Student: An isoleucine sits among glutamates and lysines on one helix of YxaF, an HTH-type transcriptional regulator from Bacillales. That patch is the site for a 64-residue minibinder.

The target sequence is: MNSKNDSRDNILAAATRLFHLQGYHATGLNQILKESGAPKGSLYYHFPNGKEQLAIEAVHRMAEFVEADILKSLNKEVSAVTGIQNHILKMVDCFNEVDTLEGIPIGIVAAETSLISEPLRLACQAAFEKWEETYRICLIKEGFELEHATKLSMLINSMIEGAITRCLTNKNGQPLQVVAEYLPTLLKK

The starting binder is: SDELFAFFEDVLESYFKVKKEKGKKVTDEEEEEFKKMFKHFVDDDEDKKRIDKLVEKFFKKARA

How do they meet?

Tutor: That isoleucine is the target's Ile137, with Ile140 and Leu146 nearby, and the binder's first two helices lie across them. Every structure and effect here is computed, from comparisons of predicted interfaces, and none is measured. Residues we number up to 64 are the binder's, and higher ones are the target's. Each trial mutates the best design so far, the reference.

Student: What do Phe7Leu and Glu33Asn do?

Tutor: They give a predicted loss. Leu7 keeps the ring's contacts with the target's Ile137 and Lys141, but Asn33 gives up the salt bridge to Arg136 and the contact with Leu146. The missing charge is the likelier cause, though this pair can't establish that.

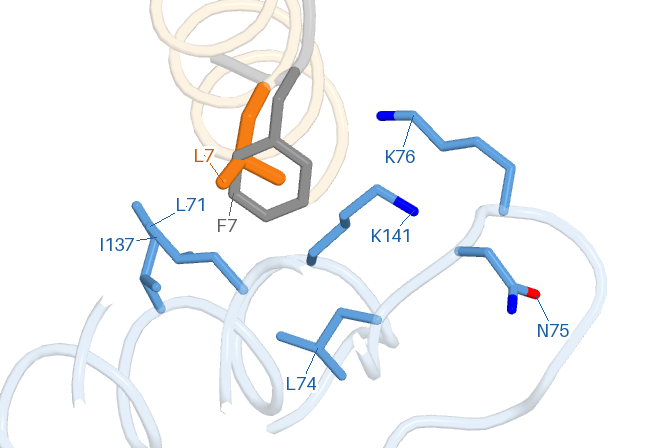
Phe7Leu near Ile137 and Lys141, with the old side chain gray, the new one orange and target residues blue. These views use one predicted model apiece and draw its polar contacts as dashes; a bond that most other predictions lack is treated as absent in the text.

Student: And Lys49Ala?

Tutor: The prediction is essentially unchanged, so the reference stays. Position 49 is on the binder's third helix, and neither residue makes lasting contact with the target.

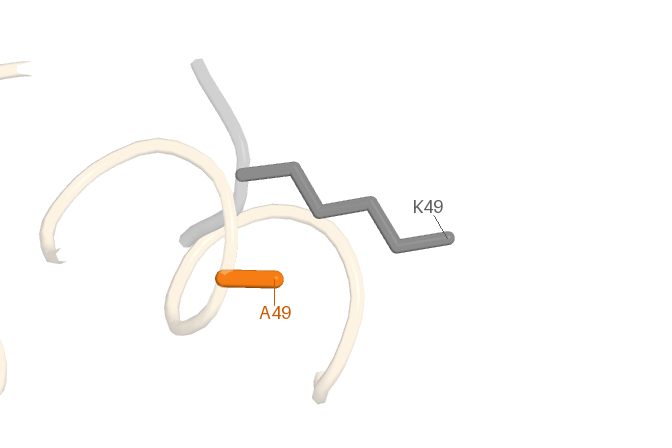
Lys49Ala, with no target residue close enough to draw.

Student: What about Glu3Ala with Phe8Met?

Tutor: A loss is predicted. Position 3 is off the interface either way. Phe8 rests against Ile137, whereas the flexible methionine doesn't stay there, and a new salt bridge from the binder's Lys24 to Glu145 apparently fails to compensate.

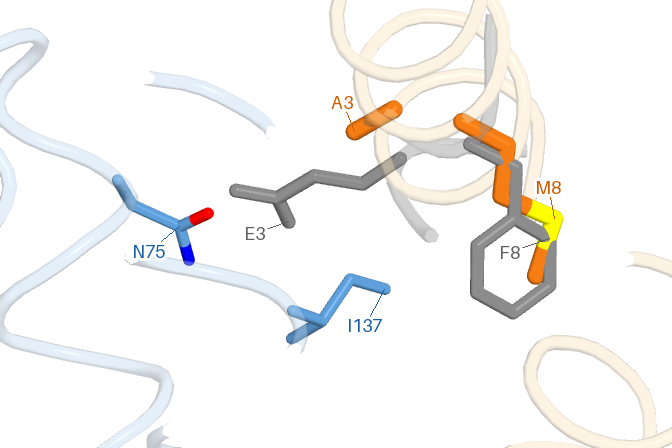
Phe8Met and Glu3Ala, with the target's Asn75 and Ile137.

Student: Suppose Glu33Asn comes alone?

Tutor: It is a predicted loss by itself, and the model no longer places the binder reliably. Asparagine is shorter and neutral, so I infer that the second helix benefits from a carboxylate that reaches the target's Arg136.

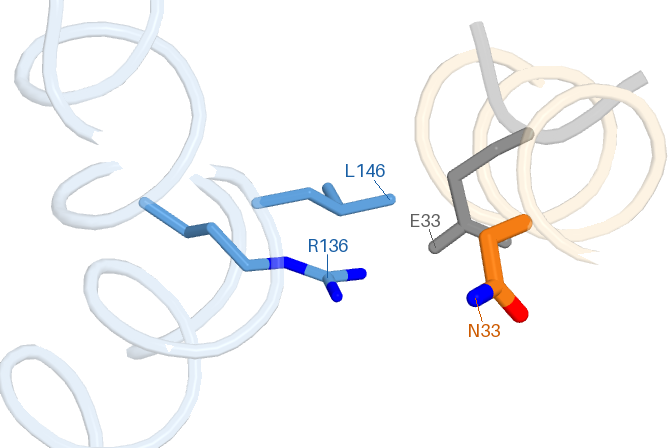
Glu33Asn, with the target's Arg136 and Leu146.

Student: How do Lys22Arg, Glu33Gln and Phe41Arg fare?

Tutor: Again a predicted loss, with the binder's placement uncertain. In the reference, Lys22 pairs with Glu145, Glu33 with Arg136, and Phe41 covers Glu133, Thr134 and Ile137. Glutamine drops a charge and arginine brings one beside a hydrophobic residue, so either could hurt.

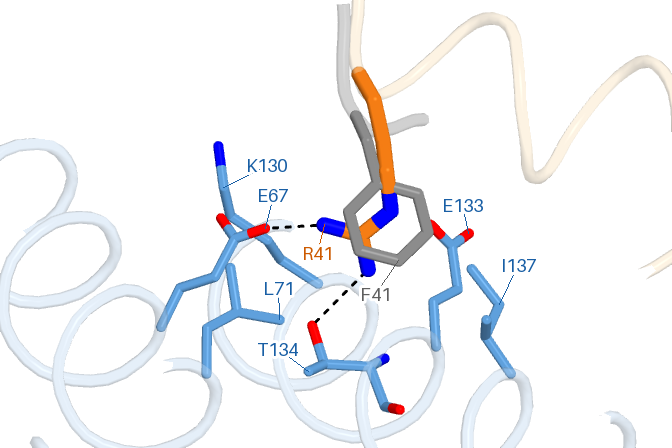
Phe41Arg, with target residues including Glu133, Thr134 and Ile137.

Student: What happens with Lys53Arg?

Tutor: No real change is predicted, and it isn't kept. This third-helix position has no stable contact with the target before or after.

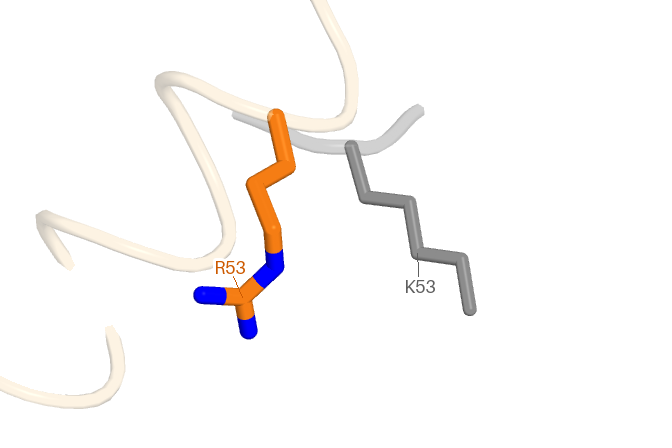
Lys53Arg, with no target residue within drawing range.

Student: Take Met37Leu, His40Tyr and Phe41His.

Tutor: The result is a predicted loss, with no dependable arrangement to inspect. Met37 spans Glu133, Ile137 and Ile140 in the reference, and His40 leans on Glu133. Leucine's shorter reach or a more polar ring at 41 might spoil the fit, but the effects can't be separated.

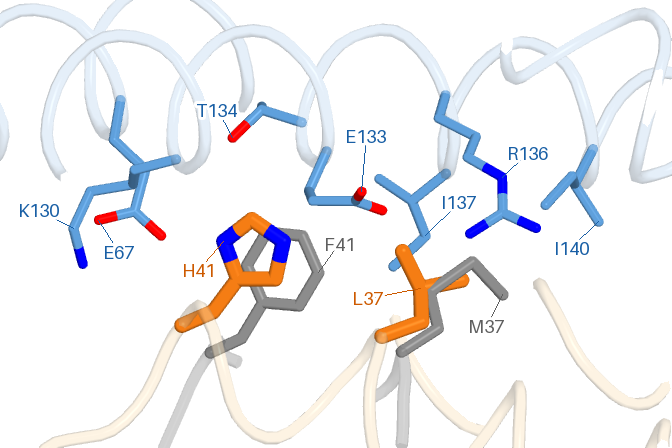
Phe41His and Met37Leu, with target residues including Glu133, Ile137 and Ile140.

Student: And Val11Ala, Tyr15His and Met37Glu?

Tutor: That brings a large predicted loss, and the pose becomes unreliable. Val11 had lain against Ile137 and Lys141, and Tyr15 against Ile140 and Leu146. All three mutations remove hydrophobic surface, and Glu37 probably also puts a negative charge near the target's Glu133.

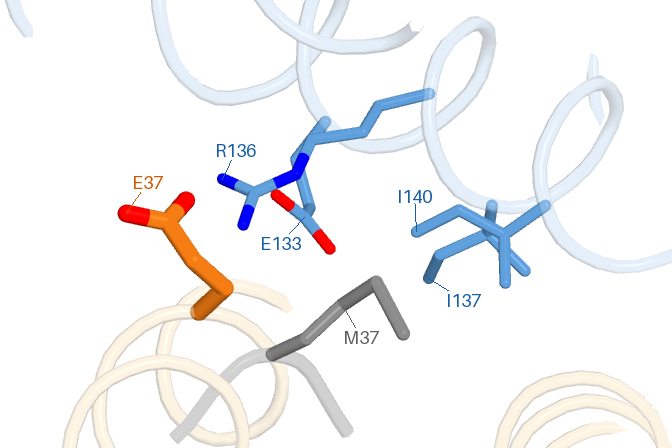
Met37Glu, with the target's Glu133, Arg136, Ile137 and Ile140.

Student: What does Phe7Ile with Glu30Leu give?

Tutor: A predicted loss. Ile7 leaves Ile137 and Lys141 for the target's Leu71 and Leu74, and the binder's Ser14 loses its hydrogen bond to the Lys141 backbone. Leu30 touches Leu146 as glutamate did, so I suspect the shift at position 7.

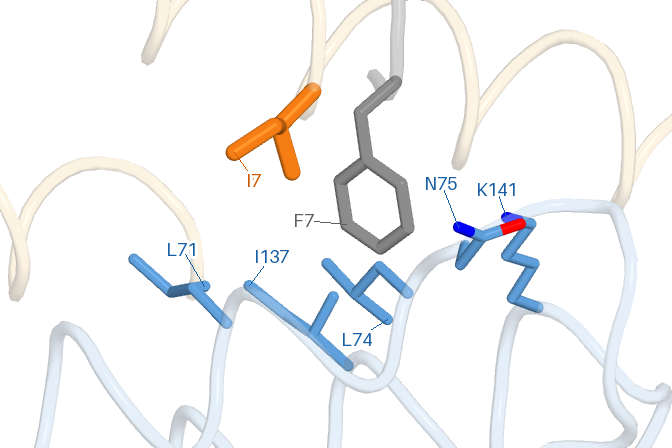
Phe7Ile, with target residues including Leu71, Leu74, Ile137 and Lys141.

Student: How about Asp10Val with Phe41Arg?

Tutor: The predicted loss is large, and the model can't settle on a placement. Asp10 only grazes Lys141, while Phe41 helps cover Ile137. Losing that ring seems the likelier cause, though Val10 may contribute.

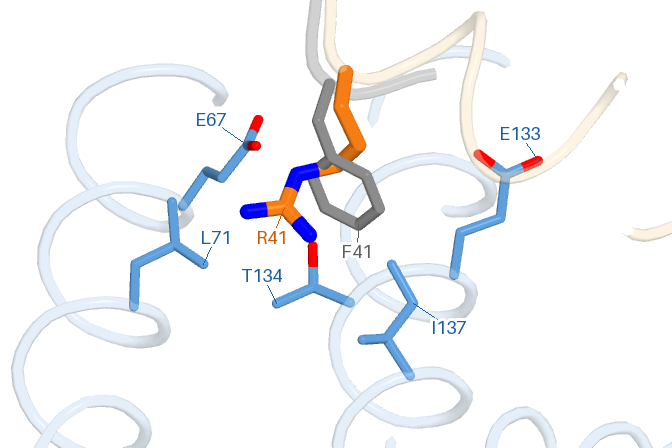
Phe41Arg, with target residues including Glu67, Thr134 and Ile137.

Student: And His40Tyr on its own?

Tutor: It comes out level in the prediction, so the reference stands. Tyrosine keeps the Glu133 contact, reaches Lys130 and hydrogen-bonds to Glu129. Extra contacts at this polar edge evidently needn't help.

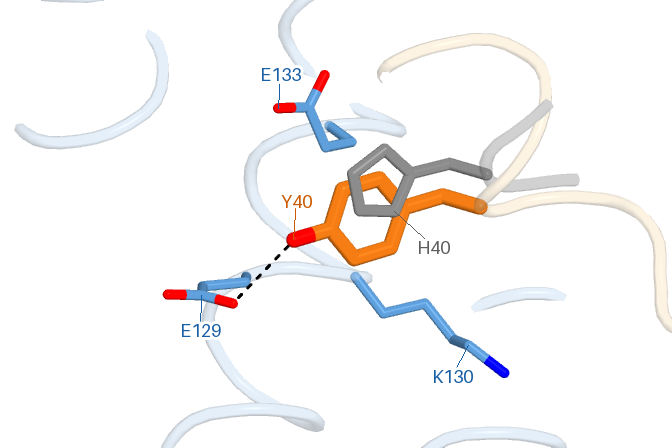
His40Tyr, with the target's Glu129, Lys130 and Glu133.

Student: What comes of Asp2Glu and Glu30Asn?

Tutor: A predicted gain, and both enter the reference. Position 2 stays clear of the target, and Asn30 merely brushes Leu146, where glutamate sat more closely. Elsewhere, Ser14 adds a hydrogen bond to the Ile140 backbone and Lys22 settles against Glu145. The binder may seat better, but the mutated residues' own contacts don't explain it.

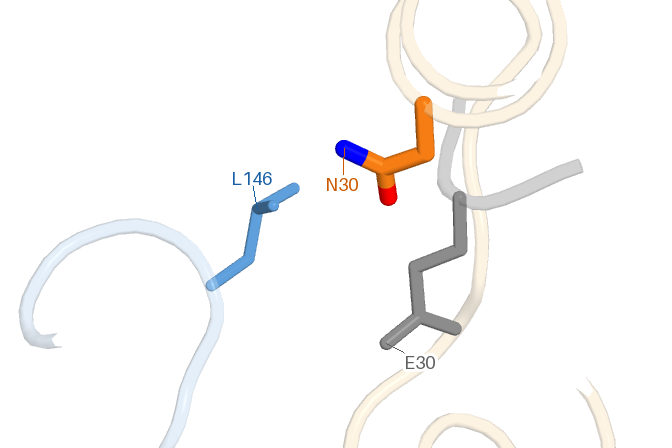
Glu30Asn, with the target's Leu146.

Student: Does His40Asn matter?

Tutor: The predicted effect is neutral, and histidine stays. Asparagine almost loses touch with Glu133, which suggests that this contact contributes little.

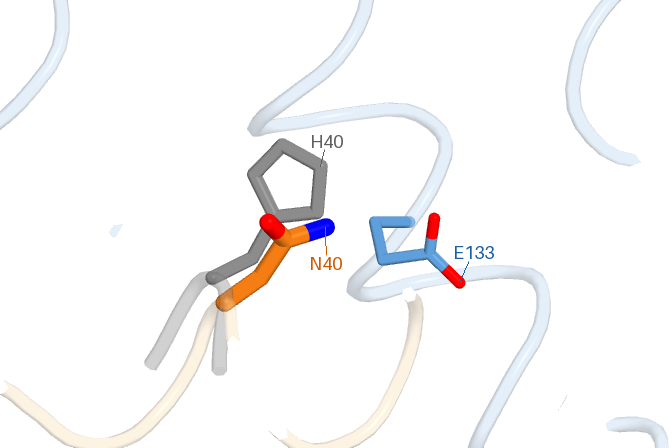
His40Asn, with the target's Glu133.

Student: What about Phe7Tyr, Ser14Ala and His40Lys together?

Tutor: They yield a predicted gain and form the new reference. Tyr7 keeps a ring against Ile137 and Lys141. Ala14 still touches Lys141 but gives up serine's hydrogen bonds to the target backbone. Lys40 stays beside Glu133 and forms a salt bridge with Glu129. A positive charge plausibly suits that acidic edge, but no single mutation can take the credit.

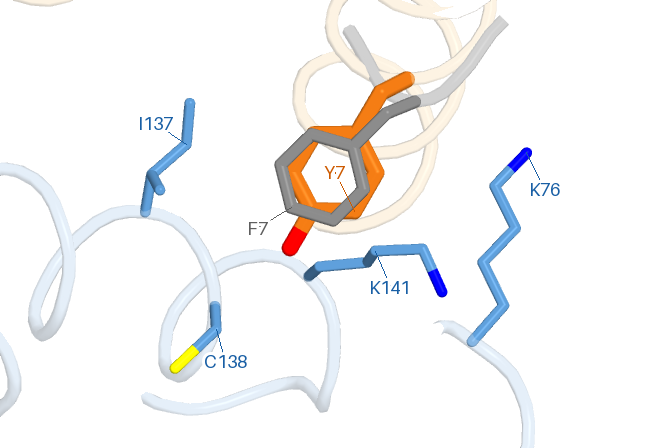
Phe7Tyr, with the target's Lys76, Ile137, Cys138 and Lys141.

Student: Then Tyr7Phe, Met37Ile and Lys40Ser?

Tutor: The model predicts a loss. Phe7 holds its contacts and adds Cys138, but Ser40 forfeits the salt bridge, and Ile37 meets Arg136 instead of Glu133, Ile137 and Ile140. The binder's Phe8 and Phe38 also leave Ile137, and Glu33 leaves Leu146. Perhaps the short, branched isoleucine unsettles the packing around it.

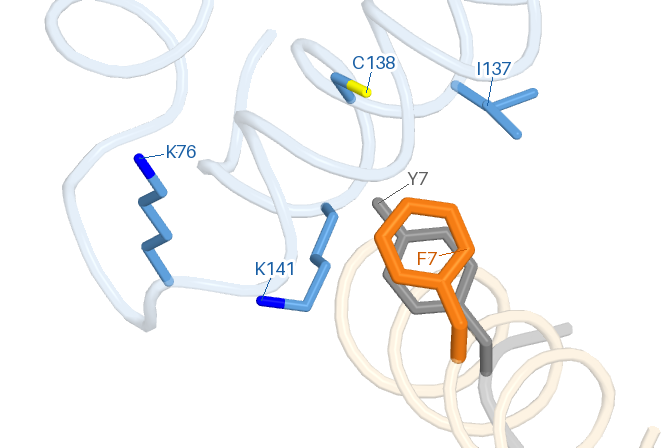
Tyr7Phe, with the target's Lys76, Ile137, Cys138 and Lys141.

Student: What does Tyr15Phe do?

Tutor: It earns a predicted gain and is carried forward. Either ring lies against the target's Leu146, so removing the hydroxyl may suit those nonpolar surroundings. The binder's Val18 now contacts Glu145, while Lys22 loses its salt bridge there, apparently an affordable trade.

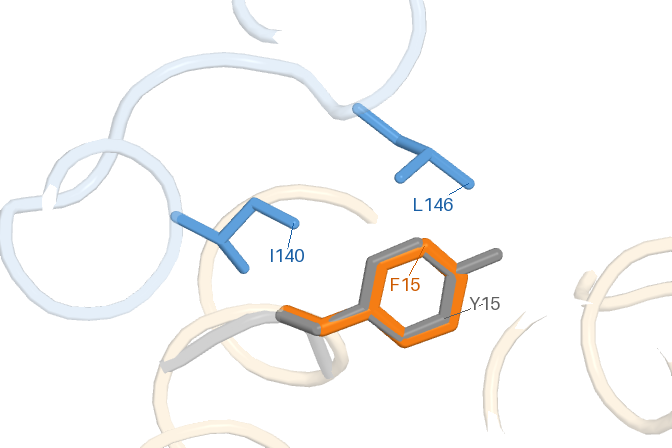
Tyr15Phe, with the target's Ile140 and Leu146.

Student: And Tyr7His, Phe38Leu and Phe41Lys?

Tutor: Here the predicted loss is large. His7 retains only Lys141, Leu38 scarcely reaches Ile137, and Phe8 comes away from it too. Lys41 still touches Ile137, forms a salt bridge with Glu67 and hydrogen-bonds to Thr134. Those polar links seem a poor substitute for aromatic cover.

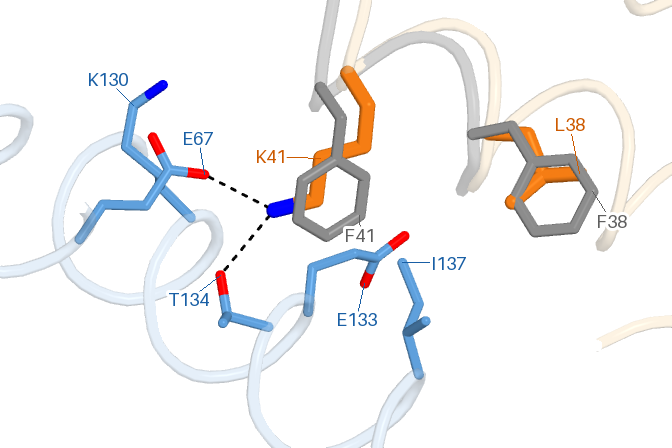
Phe41Lys and Phe38Leu, with target residues including Glu67, Thr134 and Ile137.

Student: How do Ala14Ser and Phe15Tyr turn out?

Tutor: As a predicted loss. Ser14 hydrogen-bonds to the backbone of Ile140, Lys141 and Gly143, and Tyr15 stays on Leu146, but Val18 loses Glu145. Tyrosine has already compared poorly at 15, so serine needn't be at fault, though its bonds don't rescue the pair.

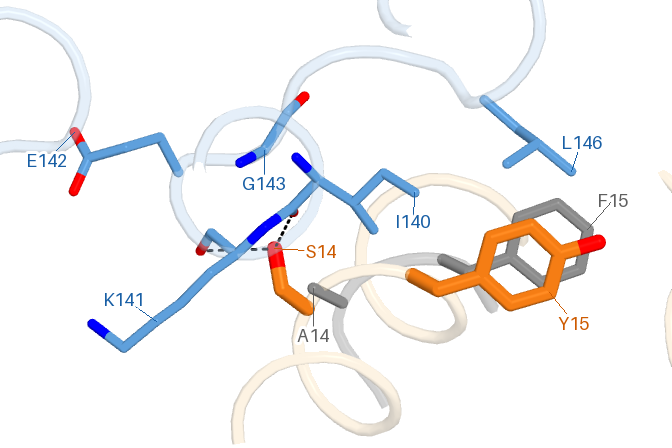
Ala14Ser and Phe15Tyr, with target residues including Ile140, Lys141, Gly143 and Leu146.

Student: Which design is best overall?

Tutor: The one carrying Asp2Glu, Phe7Tyr, Ser14Ala, Tyr15Phe, Glu30Asn and His40Lys. It shows a large predicted gain over the start, with a confidently modelled interface, though whether it really binds is unknown.

Its sequence is: SEELFAYFEDVLEAFFKVKKEKGKKVTDENEEEFKKMFKKFVDDDEDKKRIDKLVEKFFKKARA

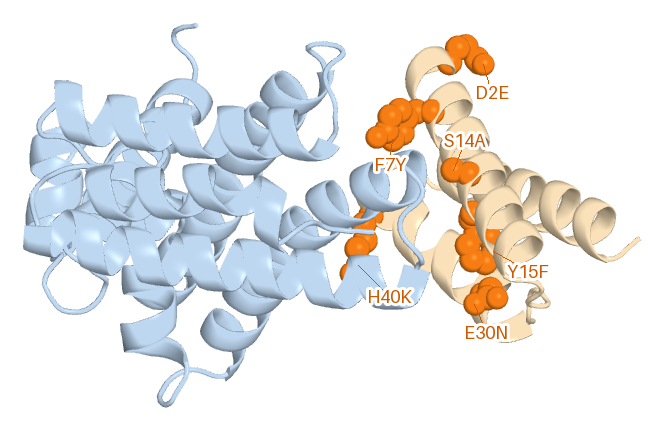
The final complex, with the target pale blue, the binder pale orange and side chains that differ from the start as orange spheres.

Student: So what does this target want from a binder?

Tutor: The predictions favor a hydrophobic enclosure for the target's Ile137: aromatic rings at binder positions 7, 8, 38 and 41, with Val11 and the long, flexible Met37 also reaching Ile140. Most of that evidence comes from combined mutations. Single mutations support phenylalanine over tyrosine at 15, against Leu146, and glutamate over asparagine at 33, opposite Arg136. The unmutated Phe34 adds cover on Ile140 and Leu146.

At the edges, the best design pairs Lys40 with Glu133 and Lys24 with Glu145, though position 40 accepts varied side chains. Alanine suffices at 14, and the mutations at 49 and 53 make little difference. The predictions argue against neutralizing Glu33, putting charges at 37 or 41, or trading the packing around Ile137 for extra polar bonds.